The starting design is an 88-residue minibinder with no reliably predicted way of sitting on its target, an endonuclease from Limnoglobus roseus. Every structure and binding effect described here is computed rather than measured.

Target sequence: MQIELQSGFKATVDEEDWETLGLAKYTWQAKKHNSGRYYVVANYRPPGARQQIGVKMHRLILNASPGSEVDHIDGNGLNNSRHNLRLATQAMNQQNTSARGGSSQYKGVSWSAAKGKWVVAFRCNGKAHFVGYFADEIVAAKAYNAAILPLAGEFARLNPV

Starting design: METLIKEFKSLDAEELDLEFARELAPWIMQIVFEVKDESEIEILGYELKEKGGLKFISYYLKYDGKKYKVTSIKDKEGNMDLRLYEVN

Computed backbone of the complex, before any changes:
């Protein structure tokens, strides 16, 4: 189901989770993280407190404890359907680094002017991997997914393709 | 012996120090026991521990003749749980 957040953002959440976790009692908003990604949060100030506390929707759905991380498989922090969420260790998140400032929105994909093609390359566990050159950006994004999956398994942060 | 009564998971806080944890502990007690007047809750003491990138602050409280512990657990990313125990 889709829900409307403050400021006109929309988020996706499973109807079952919305109902069983009582999520309607919260006032949800999109909050921009330092990485530039959005997350769905609700903030609350306890009576008399000088500081707010928050609730992160994706962590609430997976019942996550401090020290563990919850990852959005498609990289979209507004998509909190359960099939898009997984628990990840800090080491697995480092393997799922977001796309570096290249010429593509996809992880591991950049434009090679010298080749006139998209190049797929990335680092995983401190090791450099070169996948190849591709004429099509979407094909390159899929090639990244195929290369990272056997290295990081279920915890790989894949391109949404 | 400590018996877990209630857990408030998946919270977020920018900071966790003794002062903030002291504000949270009675608040959790008020929510769970529907206490109208915070003065009915007596703070007995606290413990602070840091281990493995986690910060633990526990407050010991008394309410209605019984003893309780509220533990705040926070990681470096701001993720926080609160746990309420009855202390036997």
């Amino acid at each position: 189901m889709q829900i409307e957040l403050q400021s006109g953002f929309k988020a996706t959440v499973d109807e079952e989770d919305w109902e069983t976790l009582g999520l309607a009692k919260y006032t949800w908003q999109a909050k921009k993280h330092n990485s530039g990604r959005y997350y769905v949060v609700a903030n609350y100030r306890p009576p008399g407190a000088r500081q707010q506390i928050g609730v992160k929707m994706h962590r609430l759905i997976l019942n996550a404890s401090p020290g563990s991380e919850v990852d959005h498989i498609d990289g979209n922090g507004l998509n909190n359907s359960r099939h898009n969420l997984r628990l990840a260790t800090q080491a697995m998140n480092q393997q799922n680094t977001s796309a570096r400032g290249g010429s593509s929105q996809y992880k591991g994909v950049s434009w090679s002017a010298a080749k006139g093609k998209w190049v797929v390359a990335f680092r995983c566990n401190g090791k450099a991997h070169f996948v190849g050159y591709f004429a099509d950006e979407i094909v390159a994004a899929k090639a990244y997914n195929a290369a990272i999956l056997p290295l990081a398994g279920e915890f790989a942060r894949l391109n949404p393709v | 012996m400590e018996t877990l009564i209630k857990e408030f998971k998946s919270l977020d806080a920018e900071e966790l120090d003794l002062e903030f944890a002291r504000e949270l502990a009675p608040w959790i007690m008020q929510i769970v026991f529907e206490v109208k007047d915070e003065s009915e809750i007596e703070i007995l003491g606290y413990e602070l521990k840091e281990k493995g990138g986690l910060k633990f602050i526990s407050y010991y409280l008394k309410y209605d003749g019984k003893k309780y512990k509220v533990t705040s657990i926070k990681d470096k990313e701001g993720n926080m749980d609160l746990r309420l125990y009855e202390v036997n």

Each mutant is made from, and compared with, the best design so far, called the parent sequence. Residues belong to the binder unless assigned to the target.

## Mutant 1

The Asp12Ser, Ser72Ile mutant is predicted to associate more readily than the starting design and becomes the parent sequence. A defined pose appears, with loop residue Ser12 hydrogen-bonded to the backbone of target Gly54. Ile72 makes no lasting contact, so Ser12 is the likelier contributor, although neither change is tested alone.

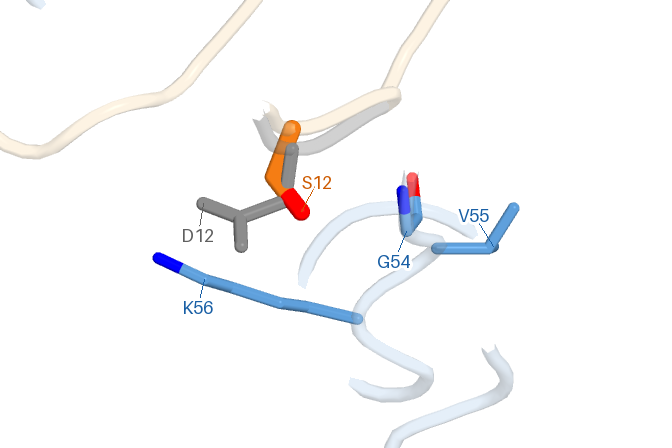
Asp12Ser (old side chain gray, new orange) beside target Gly54, Val55 and Lys56 (blue). Here and below, any dashes link polar atoms that lie close in one sampled model; a bond that most other predictions lack is treated as absent in the text.

## Mutant 2

Together, Lys9Pro, Ser10Asn, Pro26Leu and Ser39Lys strengthen predicted binding and are kept. Pro9 rests against target Arg157, whereas lysine met target Asn63 and Ser65. Asn10 retains serine's contact with target Leu60 but hydrogen-bonds to target Asn63 instead of Arg59. Positions 26 and 39 stay outside the interface. The binder also shifts, bringing its first strand against target Gly108, Ser110 and Phe122.

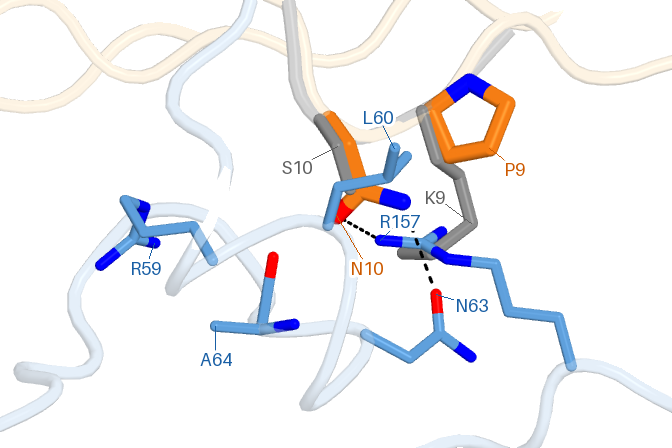
Ser10Asn and Lys9Pro near target Leu60, Asn63 and Arg157, with the old binder overlaid on the new pose.

## Mutant 3

Tyr85Arg is very harmful to modelled binding and is discarded. Tyrosine only grazes target Tyr106, Gly108 and Val109, yet arginine leaves no dependable pose. Such slight contacts do not explain the loss; the ring may support the binder's own fold.

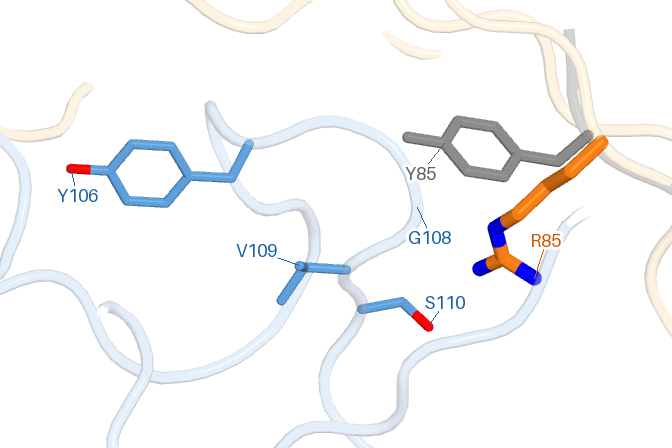
Tyr85Arg overlaid on the earlier pose, near target Tyr106, Gly108 and Val109.

## Mutant 4

Applying Glu7Phe, Leu24Val, Phe56Leu and Asn79Arg is predicted to be highly detrimental, so the parent sequence stands. No clear pose survives. Phenylalanine cannot replace Glu7's salt bridges to target Lys107 and Arg157, and Arg79 puts positive charge where asparagine hydrogen-bonded to target Lys56 and Arg59. The changes at 24 and 56 shrink side chains lying against target Ile53 and Gln105, respectively. Any of these could contribute.

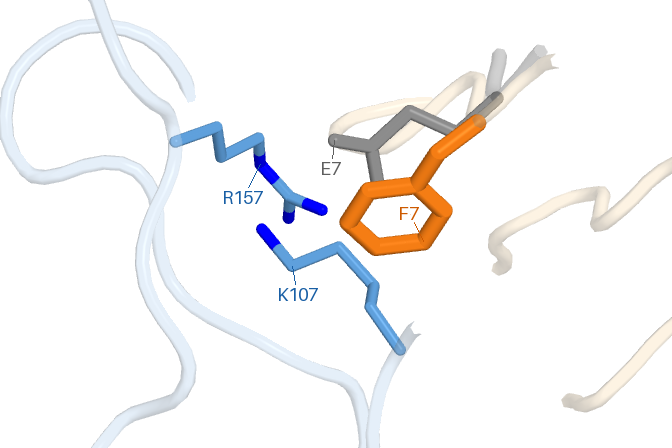
Glu7Phe overlaid on the earlier pose, beside target Lys107 and Arg157.

## Mutant 5

Relative to the parent sequence, Leu4Glu, Asn10Ser, Leu11His and Thr71Ala make the computed interaction far weaker and are dropped. Glu4 gains a salt bridge to target Lys107 but gives up leucine's packing against target Phe122 and backbone pairing with target Ala121 and Arg123. Ser10 loses target Leu60 and Asn63, His11 trades target Ile53 for Gly54 and Lys56, and Ala71 loses a faint contact. In the shifted pose, the new polar contacts apparently cannot compensate.

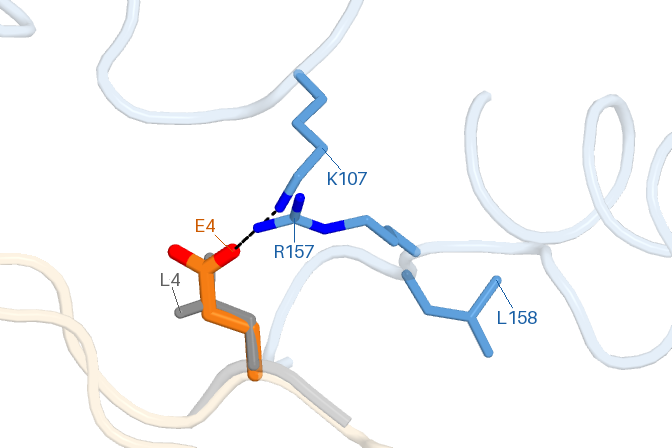
Leu4Glu near target Lys107, Arg157 and Leu158, with the old binder overlaid on the new pose.

## Mutant 6

Carrying Leu18Asp, the binder is expected to bind better, and the change is kept. Neither side chain at this helix position contacts the target steadily, so the effect is presumably indirect. The binder resettles, gaining a salt bridge from Asp17 to target Arg50 while losing some first-strand packing.

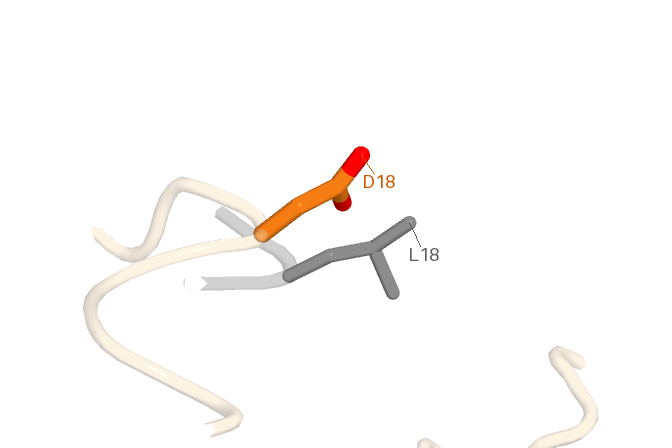
Leu18Asp, with no target residue near enough to draw.

## Mutant 7

The Asn10Tyr, Leu11Thr, Phe20His, Trp27Tyr mutant is predicted to associate far less readily and is set aside. It finds no convincing pose. In the parent sequence, Leu11, Phe20 and Trp27 gather around target Ile53, and smaller, more polar replacements probably cover it poorly. Tyr10 also replaces the asparagine that hydrogen-bonds to target Asn63.

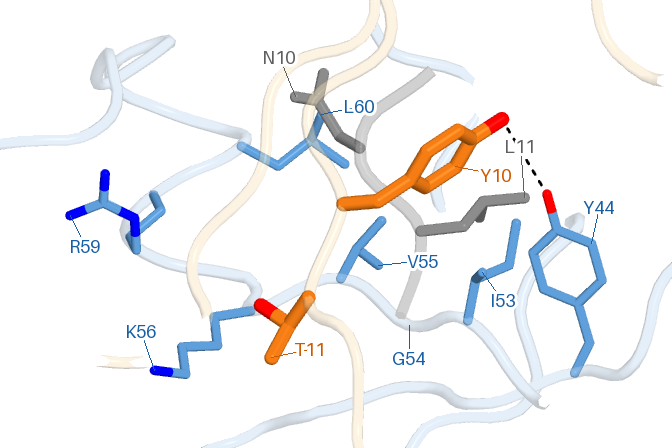
Asn10Tyr and Leu11Thr near target Tyr44, Ile53 and Leu60.

## Mutant 8

All told, Glu2Asp and Lys74Val give stronger predicted binding and join the parent sequence. Asp2 brushes target Ser110 and Ala121, where glutamate had no stable contact, and position 74 remains off the interface. The pose moves, breaking Asp17's salt bridge to target Arg50. These contacts do not account for the gain.

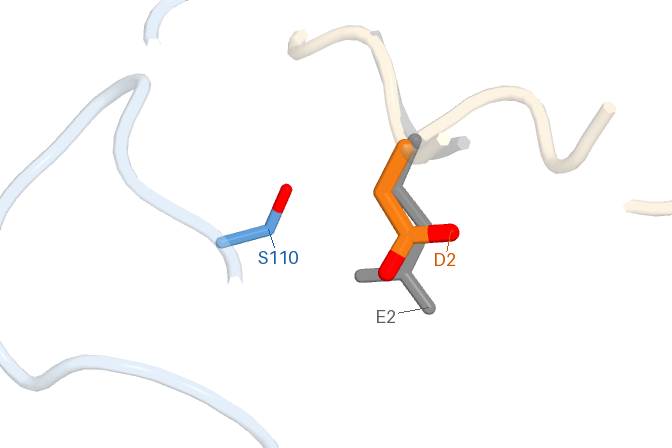
Glu2Asp near target Ser110, with the old binder overlaid on the new pose.

## Mutant 9

Leu11Phe, Glu15Lys, Phe20Leu and Asn79Ala together do great harm to modelled binding and are rejected. Phe11 reaches beyond target Ile53 to Tyr44 and Val55, but Trp27 loses target Ile53, perhaps through crowding. Leu20 no longer reaches target Gln52, and Ala79 cannot make asparagine's hydrogen bonds to target Lys56 and Arg59. Position 15 remains marginal.

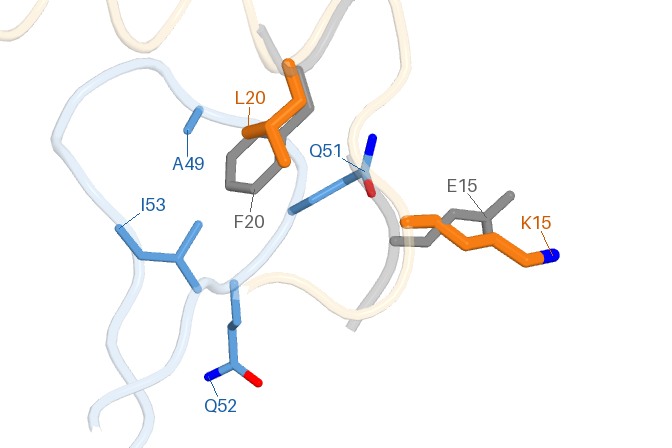
Phe20Leu and Glu15Lys near target Gln51, Gln52 and Ile53.

## Mutant 10

The combination of Asn10Ser, Glu19Asp, Ile73Phe and Met80Trp is predicted to be severely detrimental and is not kept. Ser10 lacks the hydrogen bond that Asn10 now makes to the backbone of target Ala64, and the shorter Asp19 loses the salt bridge to target Arg50. Phe73 and Trp80 still meet target Pro66 and Ile53, respectively. Elsewhere the first strand gains packing, but Ser12, Glu14 and Asp17 lose polar contacts.

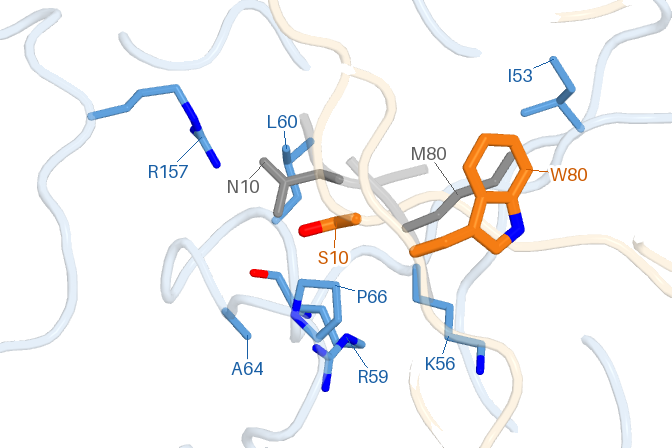
Asn10Ser and Met80Trp near target Ile53, Leu60 and Ala64.

## Mutant 11

Asp75Ile makes the computed interaction much weaker, and the parent sequence stays. Aspartate lies against target Pro66 and Gly67, hydrogen-bonding to the glycine's backbone. Isoleucine's side chain cannot form that bond, which may be why no settled pose remains.

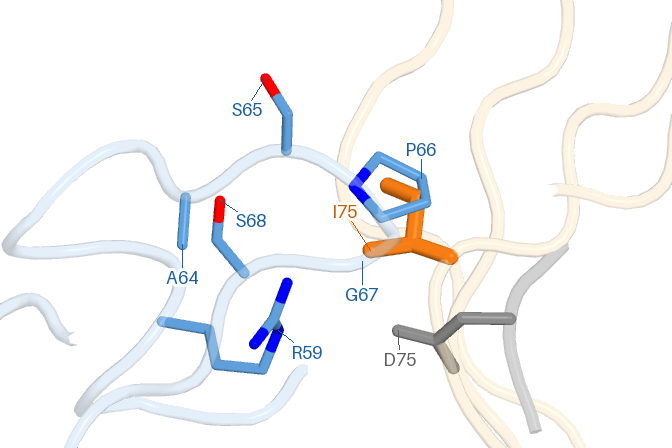
Asp75Ile overlaid on the earlier pose, beside target Pro66 and Gly67.

## Mutant 12

Carrying Asp2Tyr, Leu24Ile, Leu54Met and Met80Phe, the binder is expected to bind worse, so the changes are dropped. Met54 and Phe80 preserve contact with target Pro66 and Ile53, respectively, while Tyr2 loses aspartate's light touch. In the shifted pose Ile24 only skims target Ile53, suggesting that shape matters as well as hydrophobicity.

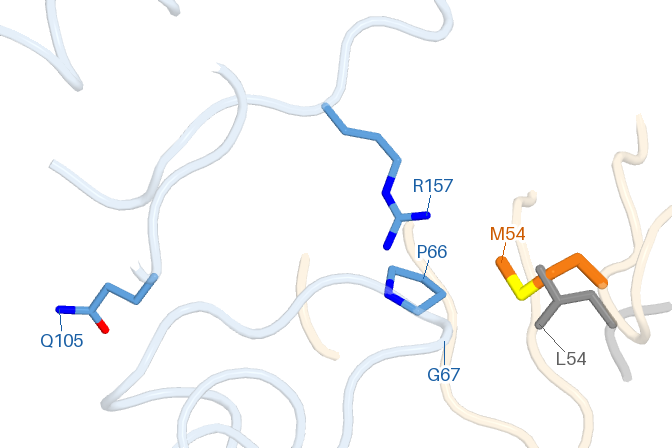
Leu54Met near target Pro66, Gly67, Gln105 and Arg157.

## Mutant 13

The Asn10Phe mutant is predicted to associate less readily and is discarded. The ring spreads over target Leu60, Asn63, Ala64 and Arg157 but sacrifices the hydrogen bond to the target's Ala64 backbone. That bond appears to be worth more than the extra packing.

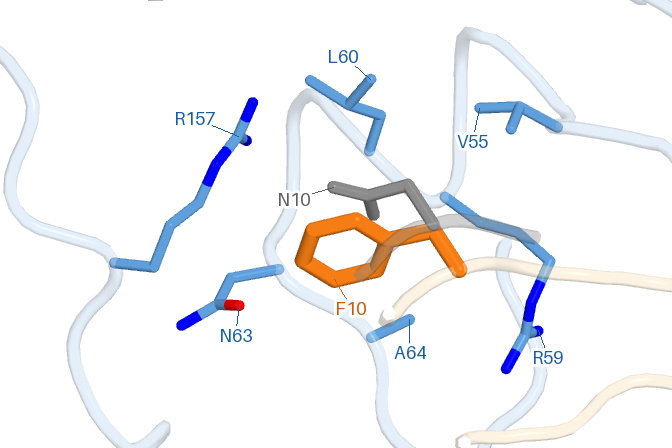
Asn10Phe among target Leu60, Asn63, Ala64 and Arg157.

## Mutant 14

Overall, Asp81Gly weakens predicted binding and is not retained. Removing the side chain eliminates a salt bridge to target Arg157 and most of the contact with target Pro66, and the binder shifts. Glycine may also loosen the strand in which it sits.

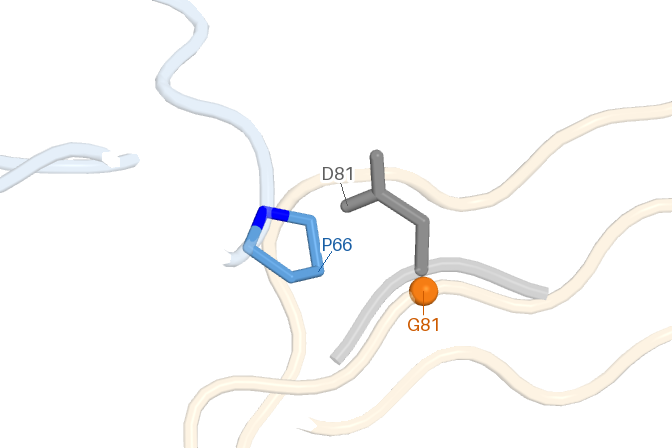
Asp81Gly near target Pro66, with the old binder overlaid on the new pose.

## Mutant 15

Glu15Lys, Lys49Ile, Lys69Gln and Met80Arg are jointly very harmful to modelled binding and are rejected. The pose becomes uncertain. Glu15, Lys49 and Lys69 make only glancing contacts, whereas Met80 rests on target Ile53. Placing a charge against that nonpolar residue is a plausible cause, though it is not tested separately.

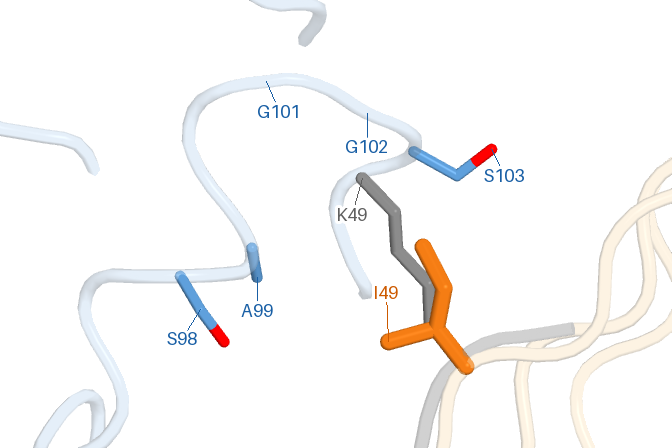
Lys49Ile overlaid on the earlier pose, near target Gly101, Gly102 and Ser103.

## Mutant 16

Glu14Asp is predicted to be about neutral for binding, and the parent sequence is unchanged. Either acid forms the salt bridge to target Lys31, so this loop seems to tolerate a shorter side chain. Nearby, Asp17 exchanges its hydrogen bond to target Gln51 for a salt bridge to target Arg50.

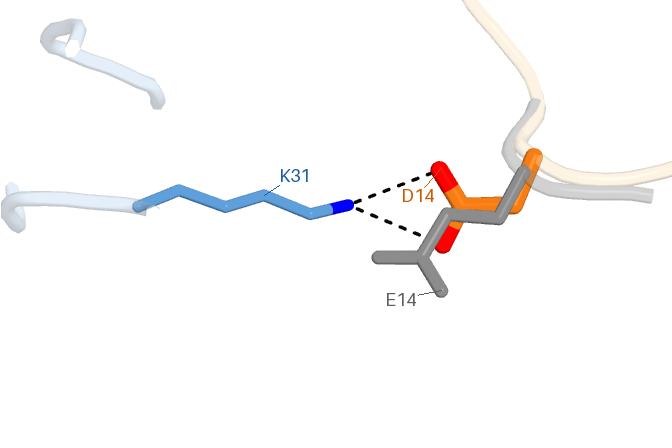
Glu14Asp beside target Lys31.

## Mutant 17

Relative to the parent sequence, Ser12Glu makes the computed interaction far weaker and is dropped. Glutamate keeps the backbone pairing with target Gly54 and adds a salt bridge to target Lys56, but serine's additional hydrogen bond to that glycine disappears and the pose moves. Since the starting design also fares poorly with aspartate here, a small, neutral hydrogen-bond donor seems the better fit.

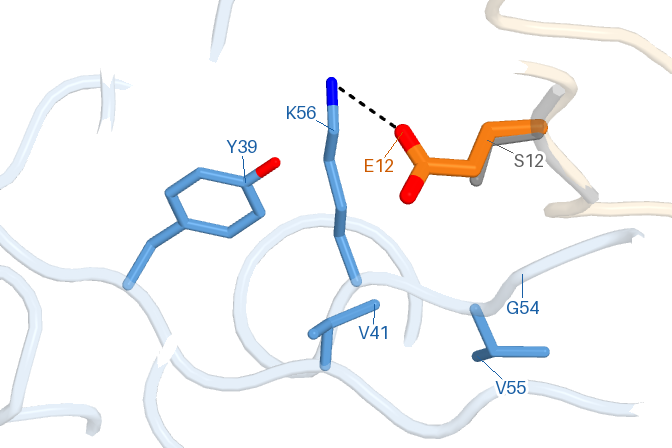
Ser12Glu near target Gly54, Val55 and Lys56.

## Mutant 18

With Thr3Trp and Leu24Met, the binder is expected to bind much worse, and neither change is kept. Trp3 loses threonine's contact with target Phe122. Met24 still meets target Ile53, but Asp17, Phe20 and Glu23 lose contacts with target Gln51, Gln52 and Arg50, respectively. Either change could be responsible.

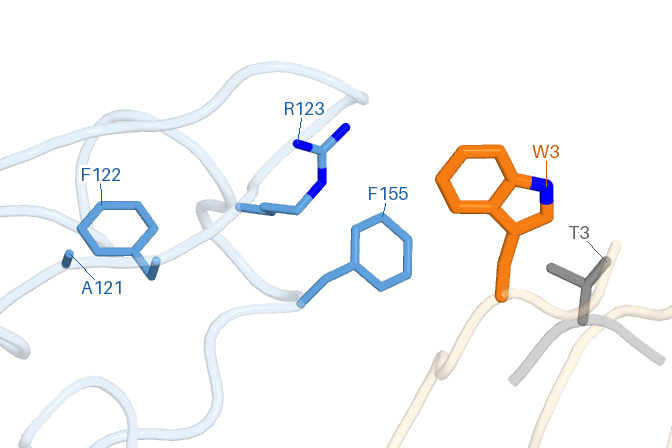
Thr3Trp near target Ala121, Phe122 and Arg123.

## The resulting design

Mutant 8 is the best design, with far better predicted binding than the start and a confidently modelled interface. It carries Glu2Asp, Lys9Pro, Ser10Asn, Asp12Ser, Leu18Asp, Pro26Leu, Ser39Lys, Ser72Ile and Lys74Val.

Final sequence: MDTLIKEFPNLSAEELDDEFARELALWIMQIVFEVKDEKEIEILGYELKEKGGLKFISYYLKYDGKKYKVTIIVDKEGNMDLRLYEVN

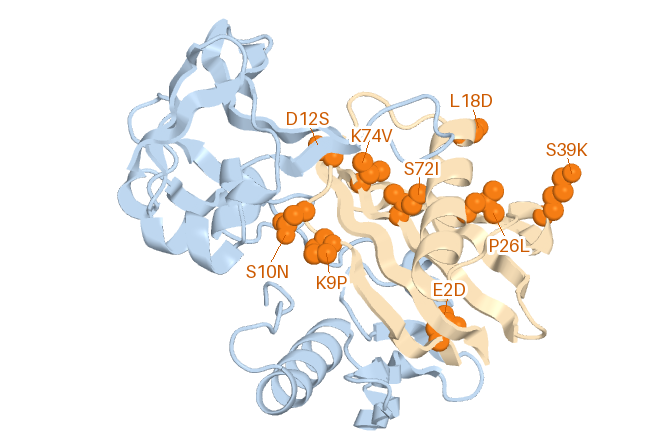
The final complex, with the target pale blue, the binder pale orange and side chains that differ from the start as orange spheres.

## What the target wants

The predictions favor a hydrophobic cluster of Leu11, Phe20, Leu24, Trp27 and Met80 around target Ile53, and a first strand that lays Thr3 and Leu4 against target Phe122. They also favor acids facing the target's basic residues: Glu7 by Lys107 and Arg157, Asp81 by Arg157, Glu19 by Arg50, and either acid at position 14 by Lys31. Short polar side chains complete the interface, with Asn10, Ser12 and Asp75 bonding to the target backbone at Ala64, Gly54 and Gly67, and Asn79 to target Lys56 and Arg59.

The clearest evidence comes from single changes, which argue against making positions 10 or 75 hydrophobic, placing glutamate at 12, removing the side chain at 81, or replacing Tyr85 with arginine. Combined changes suggest, less certainly, avoiding added charge, polarity or altered shape around target Ile53. In these models, extra packing or a new salt bridge is a poor trade for a well-placed hydrogen bond to the target's backbone.